# Minibinder recognition of an RNA polymerase sigma factor 70 region 4 type 2 domain-containing protein

Target sequence: MSANQIDYDNLSPEELWKKLCQGNKKALAALFDDYFDALYSYGYRLTPNTDLVRDSIQEVFYNLWKYRKNIDQPDSVEAYLFISLRRQLFQKKKKMKRREDVNKKYFSEEFDALLNYQVWQHALDLQEEENEDLKEAVTELTPRQREVIYLKYFEGLSTKELADILQIRAQSIYNLVHDALENLRIFLDE

Starting binder: SKRRIFRKFFRKVRSKAESGVKVDEEDVEEILKELGFDSKEEFLEEAKKVYSEDELKIIFFLERILGGVAKVMKKLAKALKKLYKKEKKKR

Computed backbone of the complex, before any changes:
Amino acid sequence: MSANQIDYDNLSPEELWKKLCQGNKKALAALFDDYFDALYSYGYRLTPNTDLVRDSIQEVFYNLWKYRKNIDQPDSVEAYLFISLRRQLFQKKKKMKRREDVNKKYFSEEFDALLNYQVWQHALDLQEEENEDLKEAVTELTPRQREVIYLKYFEGLSTKELADILQIRAQSIYNLVHDALENLRIFLDE
Amino acid sequence: SKRRIFRKFFRKVRSKAESGVKVDEEDVEEILKELGFDSKEEFLEEAKKVYSEDELKIIFFLERILGGVAKVMKKLAKALKKLYKKEKKKR
Repeated sequence: MSANQIDYDNLSPEELWKKLCQGNKKALAALFDDYFDALYSYGYRLTPNTDLVRDSIQEVFYNLWKYRKNIDQPDSVEAYLFISLRRQLFQKKKKMKRREDVNKKYFSEEFDALLNYQVWQHALDLQEEENEDLKEAVTELTPRQREVIYLKYFEGLSTKELADILQIRAQSIYNLVHDALENLRIFLDE
Repeated sequence: SKRRIFRKFFRKVRSKAESGVKVDEEDVEEILKELGFDSKEEFLEEAKKVYSEDELKIIFFLERILGGVAKVMKKLAKALKKLYKKEKKKR
């Protein structure tokens, strides 16, 4: 038994993807286990709705299994998963907006939701520490700057992966990171 | 890649905090040992090889804001600052 068991914990995301496309449910489960926390963290920060985010992640993996024979190997499995989640959340939010007569303002804020300083400010308010310097620092970033540094440094994604997720050029990401660092320099140099 | 282990550390610390358990320095030491680091100083020295000083400052800034573990991350950032000061003195 143990001699014939594949150690899925040691397979790369690309190796897991190949096995998934061959119909291996254990590879699907391993991808889910490896990426659920990162996907949830990102999704919740795009829209702070636990049920919506969990449902969207489940749909990403359900669709991955359902269409496994027709999905090509992506350049980055991680970027593919983040793109898929972003798309699911956008579509579900649009459907909810139509159903509940939510105005364009909420839809616009969804595109910038992770990037809205109020989401970051709320995270700070939940902490016991005094944080007025951090609250001020957050206001120095644009919504796009906040999303880029979040994905790059909080989730640890590469510039290439960010370019794919956000559908912008790599040079734009370098510029956004540079501008974010300059805007934060006073607060970071303490 | 080389940044993967540091990403894994931050995710493990955040995940423990999200379970409703207060994360302290002992929890951090346990996670570091699970990942193969003997101490937080070793961890930080390895991080300096992969990230610039500015990048590490922004990483800890983000973890203090979004990670739910502000005290622990503040202490790690302080330890990192101490390592940079020690390096400057040896010159």

All structures and binding outcomes here are computational predictions, and none comes from an assay.

## The rim at the target's C-terminal helix

The first mutant combines p.Lys57Ser and p.Lys81Thr, and the predicted call is far worse than the starting design, the initial reference. Binder Lys57, in helix 4, lies against target Leu188 and forms a salt bridge with Asp189, while Lys81, in helix 5, hydrogen-bonds to the backbone of target Glu190. The mutant has no reliable pose. Both new side chains are short and uncharged, so lost reach and charge may be responsible.

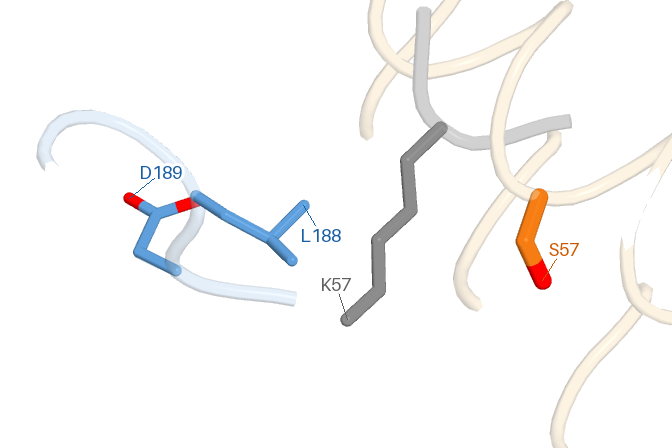
The p.Lys57Ser replacement near target Leu188 and Asp189, with the old side chain gray, the new one orange and target residues blue. Dashes in these pictures mark polar contacts in a single prediction; the text follows the consensus of the predictions, so the two can differ.

With p.Glu53Arg and p.Asp54Leu in helix 4, the binder's modelled hold on the target is stronger. Leu54 trades aspartate's salt bridge to target Arg185 for packing against Arg185 and Leu181, although binder Phe61 and Arg64 lose some packing. Burying nonpolar surface may be worth more here than an ion pair. Position 53 makes no lasting contact in either form, but its charge reversal could also contribute. This mutant becomes the reference.

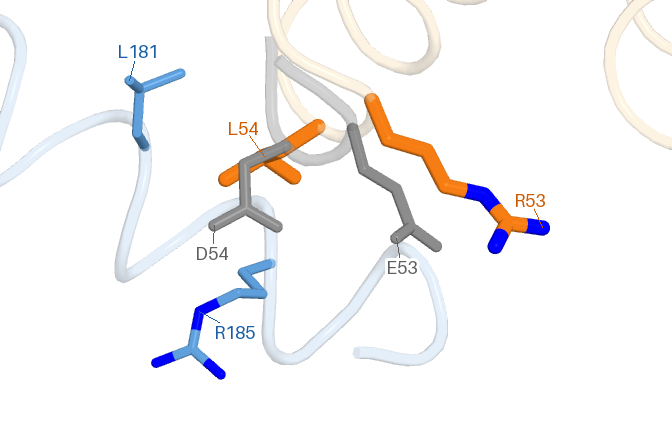
The p.Asp54Leu and p.Glu53Arg replacements, shown with target Leu181 and Arg185.

## The aromatic patch and its borders

For p.Leu62Met with p.Ala70Leu, the predicted binding outlook is strongly negative. Binder Leu62 nestles among target Trp120, Ile149, Tyr153 and Phe154, and methionine exchanges the Tyr153 contact for Tyr150. In helix 5, Ala70 grazes target Gln127, and leucine brushes Glu129 as well. Branched leucine may fit the aromatic patch better than flexible methionine, but these modest shifts do not explain so large a decline.

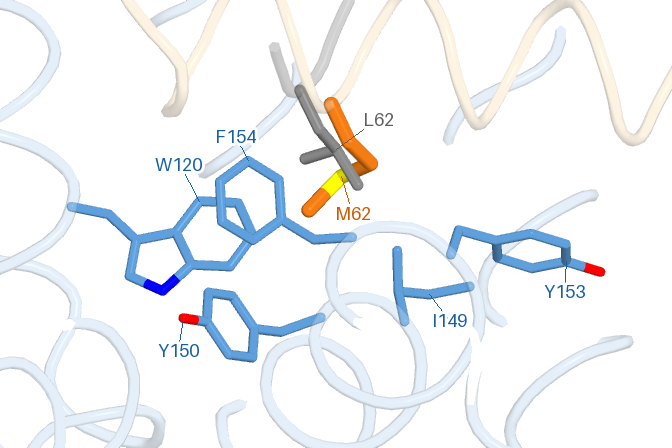
The p.Leu62Met replacement among target Trp120, Ile149, Tyr150, Tyr153 and Phe154.

For the mutant carrying p.Arg4Lys and p.Glu63Leu, we would expect binding to be much weaker than the reference's. In helix 1, Arg4 pairs with target Glu14, whereas lysine only skims Asn10. Binder position 63 rests on target Phe154 as either residue. Binder Arg14 also loses its hydrogen bond to the Phe154 backbone, while binder Glu18 gains bonds to target Ser41 and Arg45. This suggests a less favorable seating of helix 1, which either replacement could cause.

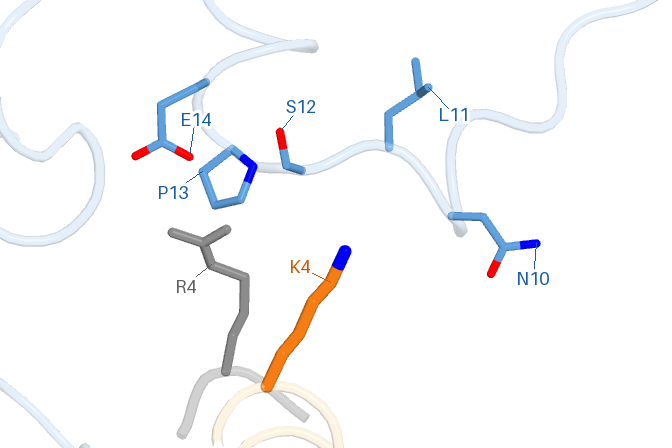
The p.Arg4Lys replacement beside the target stretch from Asn10 to Glu14.

With the reference as the baseline, p.Phe61Asn and p.Arg64Met leave predicted affinity about level. Binder Phe61 touches target Leu134, Val138 and Leu188, of which asparagine retains only Leu134. Met64 gives up arginine's salt bridge to target Glu129 and makes a backbone hydrogen bond to Gln127. New contacts from binder Ile65 to target Leu134, and from Lys57 to the target's Leu188 backbone, may compensate. The reference is kept.

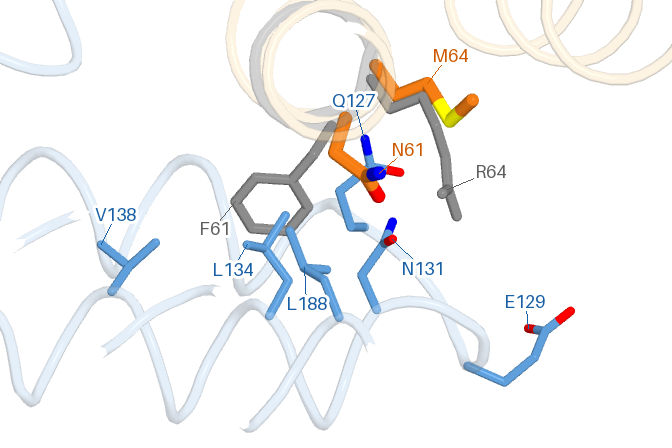
The p.Phe61Asn and p.Arg64Met replacements, with target Gln127, Glu129, Leu134, Val138 and Leu188.

## Helix 4 along target Tyr153

The next mutant carries p.Glu55Ile and p.Leu66Pro, and its computed affinity is sharply decreased. Binder Glu55 lies against target Tyr153 and hydrogen-bonds to it. Leu66 contacts target Arg45, Trp120, Tyr150 and Phe154, and its backbone bonds to Arg45. The mutant cannot be placed with confidence. Isoleucine's side chain cannot hydrogen-bond, and proline may distort the end of helix 4, so both are plausible causes.

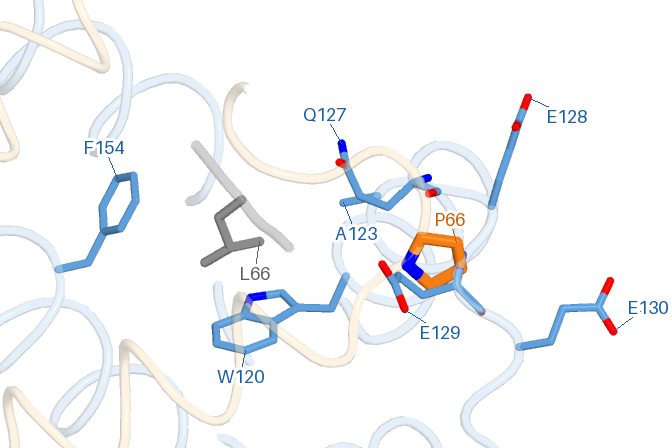
The p.Leu66Pro replacement laid onto the reference pose, near target Trp120, Ala123, Gln127 and Phe154.

For p.Ile58Tyr with p.Glu63Leu, the predicted call is far worse. Binder Ile58 sits among target Tyr153, Leu181, Leu184 and Leu188, and no dependable pose emerges for the mutant. A bulky ring with a hydroxyl probably suits this nonpolar pocket poorly. However, p.Glu63Leu, which faces target Phe154, also appeared in an earlier steep decline and may share responsibility.

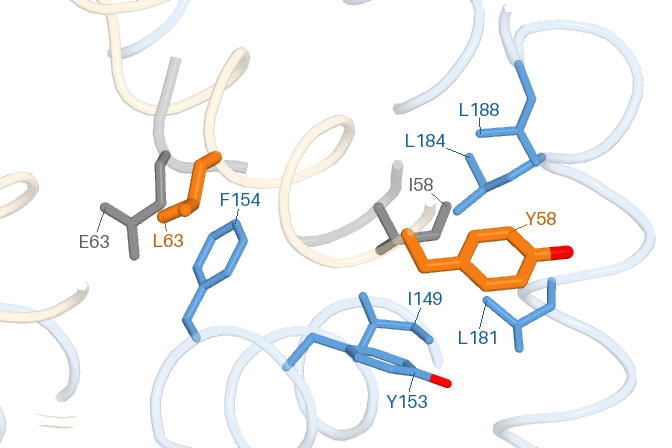
The p.Ile58Tyr and p.Glu63Leu replacements, with target Tyr153, Phe154, Leu181, Leu184 and Leu188.

## Helix 1 and the target's Gly156 loop

In the p.Arg7Tyr and p.Arg14Tyr mutant, the binder's modelled hold is weaker. Arg7 pairs with target Glu78 and bonds to the Gly156 backbone. Tyr7 instead lies along Tyr153 through Gly156 and bonds to the Tyr153 backbone, while binder Arg3 takes over arginine's former partners. Tyr14 has no lasting contact, forfeiting Arg14's hold on target Phe154 and salt bridge to Glu155. This acidic surface appears to prefer positive side chains to aromatic ones.

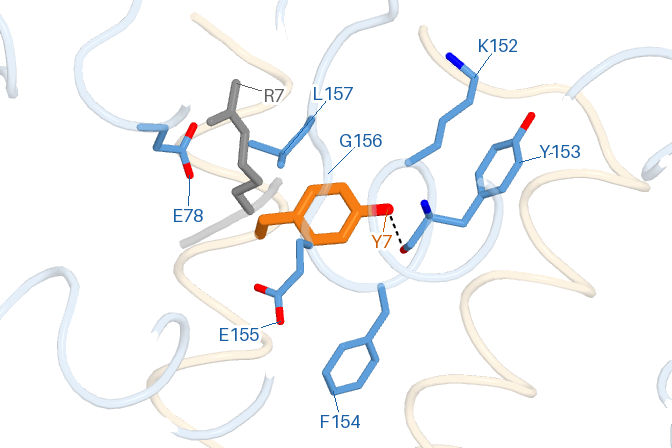
The p.Arg7Tyr replacement beside target Glu78 and the stretch from Lys152 to Leu157.

Pairing p.Arg7Leu with p.Ile58Arg gives a strongly negative predicted outlook for binding. The mutant's placement is uncertain, but the chemistry suggests mismatches at both sites. Leucine cannot reproduce binder Arg7's salt bridge to target Glu78, and Arg58 would bring a charge among the target leucines that surround isoleucine.

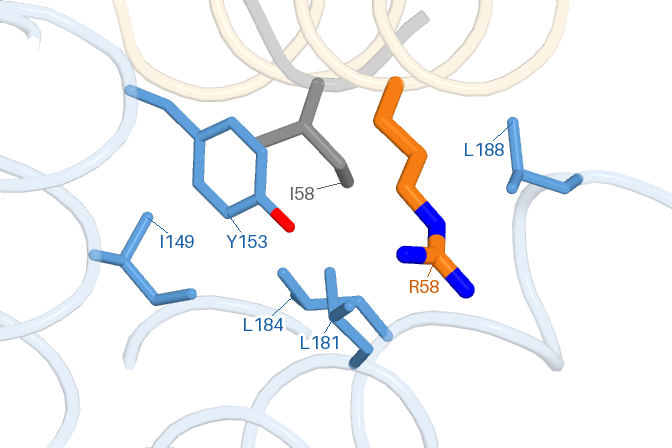
The p.Ile58Arg replacement among target Ile149, Tyr153, Leu181, Leu184 and Leu188.

With p.Arg14Leu and p.Glu55Asp, we would expect much weaker binding than the reference's. No trustworthy complex is obtained. Leucine lacks the group with which binder Arg14 engages the target's Phe154 backbone and Glu155. Aspartate keeps the charge of binder Glu55 but is one carbon shorter, and may fall short of target Tyr153.

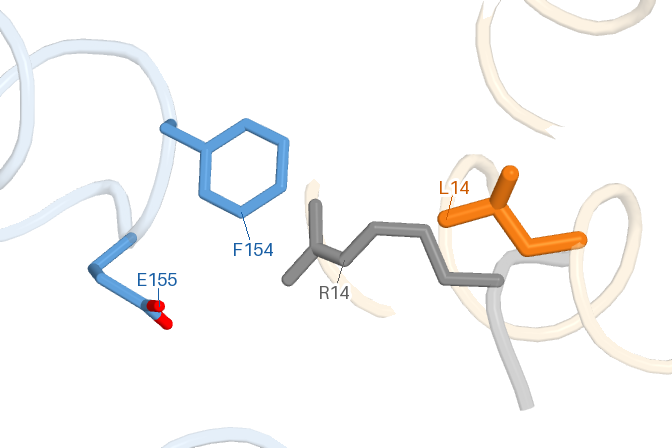
The p.Arg14Leu replacement laid onto the reference pose, beside target Phe154 and Glu155.

## Around target Tyr153 and Phe154

Against the reference, p.Glu55Val and p.Lys74Arg lower predicted affinity. Binder Val55 still touches target Tyr153 but loses glutamate's hydrogen bond. In helix 5, where Lys74 had no steady partner, arginine forms a salt bridge with target Glu130, and binder Arg64 gains a backbone bond to target Gln127. The decline despite these additions suggests that the bond to Tyr153 matters.

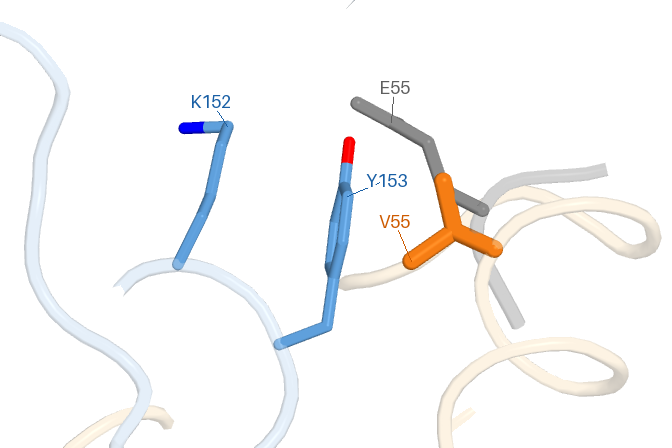
The p.Glu55Val replacement beside target Lys152 and Tyr153.

In the mutant with p.Glu55Phe and p.Ile59Met, computed affinity is greatly decreased. Binder Glu55 and Ile59, a helical turn apart, both rest on target Tyr153, and the mutant finds no convincing pose. Phenylalanine removes the hydrogen-bonding group and adds bulk, while methionine reshapes the neighboring surface. Either could spoil the fit.

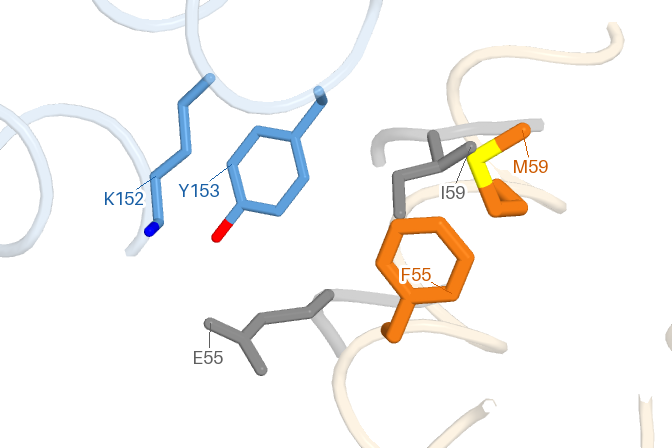
The p.Glu55Phe and p.Ile59Met replacements, with target Lys152 and Tyr153.

For p.Phe61Tyr with p.Glu63Met, the predicted call is essentially no difference. Binder Tyr61 keeps target Leu134 and Leu188 but loses Val138, and Met63 lies on target Phe154 as glutamate does. Binder Lys57 again gains a bond to the target's Leu188 backbone. Position 61 thus seems tolerant, and glutamate appears dispensable at 63, although the contacts do not explain why the leucine mutants fare so differently. The reference stays.

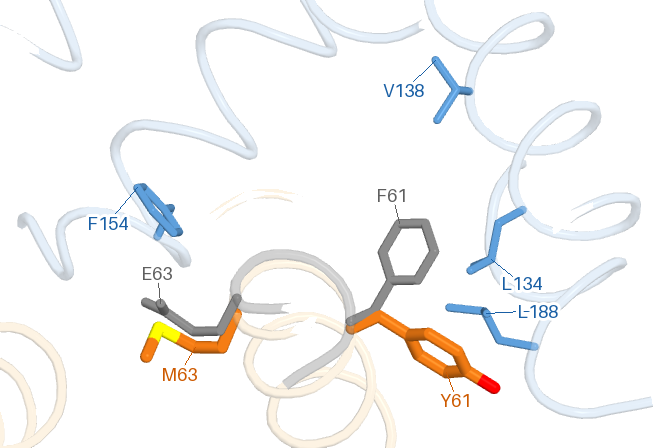
The p.Phe61Tyr and p.Glu63Met replacements, with target Leu134, Val138, Phe154 and Leu188.

With p.Arg7Lys and p.Leu62Lys, the binder's modelled hold is far weaker, and its position on the target is unresolved. Lysine at binder position 7 preserves the charge facing target Glu78. At 62, it would put a charge where leucine meets target Trp120, Ile149, Tyr153 and Phe154. The cost of burying that charge is the likelier explanation.

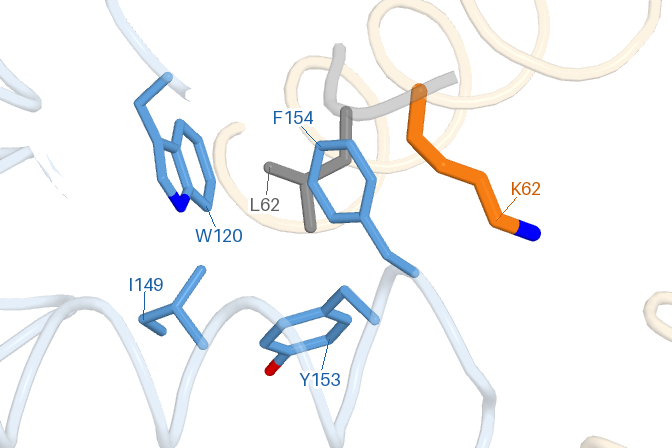
The p.Leu62Lys replacement among target Trp120, Ile149, Tyr153 and Phe154.

## Target Asp37 and Glu78

For p.Arg7Lys with p.Glu18Arg, the predicted binding outlook is positive. Binder Lys7 retains the salt bridge to target Glu78 and the packing on Gly156, though not the backbone hydrogen bond. Farther along helix 1, Glu18 sits near the like charge of target Asp37, whereas Arg18 lies against it and forms a salt bridge. Binder Lys57 also gains the bond to the target's Leu188 backbone. Turning repulsion into attraction probably helps, although neither replacement is tested alone. This mutant becomes the reference, and its tolerance of Lys7 points to Lys62 as the previous mutant's problem.

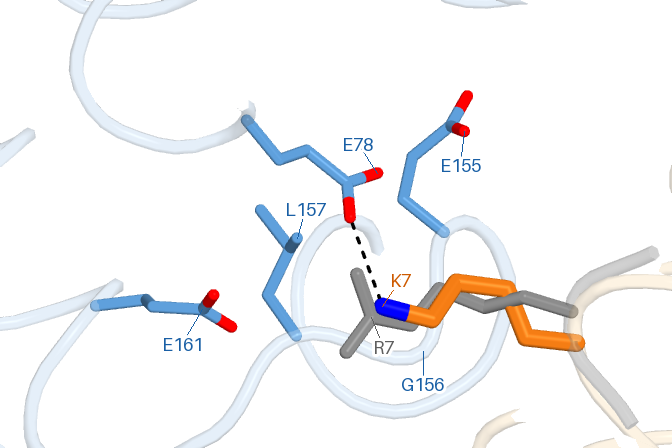
The p.Arg7Lys replacement near target Glu78, Glu155, Gly156, Leu157 and Glu161.

## The whole interface

The best design overall carries p.Arg7Lys, p.Glu18Arg, p.Glu53Arg and p.Asp54Leu. It is predicted to bind far better than the starting design, with a confidently modelled interface.

Final binder: SKRRIFKKFFRKVRSKARSGVKVDEEDVEEILKELGFDSKEEFLEEAKKVYSRLELKIIFFLERILGGVAKVMKKLAKALKKLYKKEKKKR

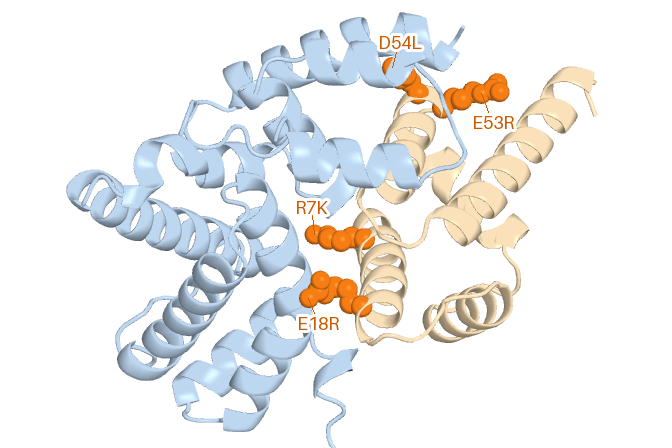
The final complex, with the target pale blue, the binder pale orange and side chains that differ from the start as orange spheres.

Because every mutant is a pair of replacements, preferences at single positions remain inferences. On binder helix 4, the predictions favor an aliphatic face: Leu54 and Ile58 toward the target's Leu181 region, and Ile59, Leu62, Ile65 and Leu66 across the patch containing target Trp120, Tyr153 and Phe154. At its edges, they favor Glu55 for hydrogen bonding to target Tyr153 and Lys57 for reaching target Asp189. Binder positions 61 and 64 look more permissive.

On helix 1, the predictions favor positive charge: lysine or arginine at 7 for target Glu78, Arg11 for Glu78 and Glu155, Arg14 for Glu155 and the Phe154 backbone, and Arg18 for Asp37.

They argue against charge at binder positions 58 and 62, a large ring at 58, proline at 66, shortened side chains at 57 and 81, and uncharged residues at 7 and 14. Even conservative replacements at 4, 55 and 62, and leucine at 63, occur only in mutants predicted to bind much more weakly.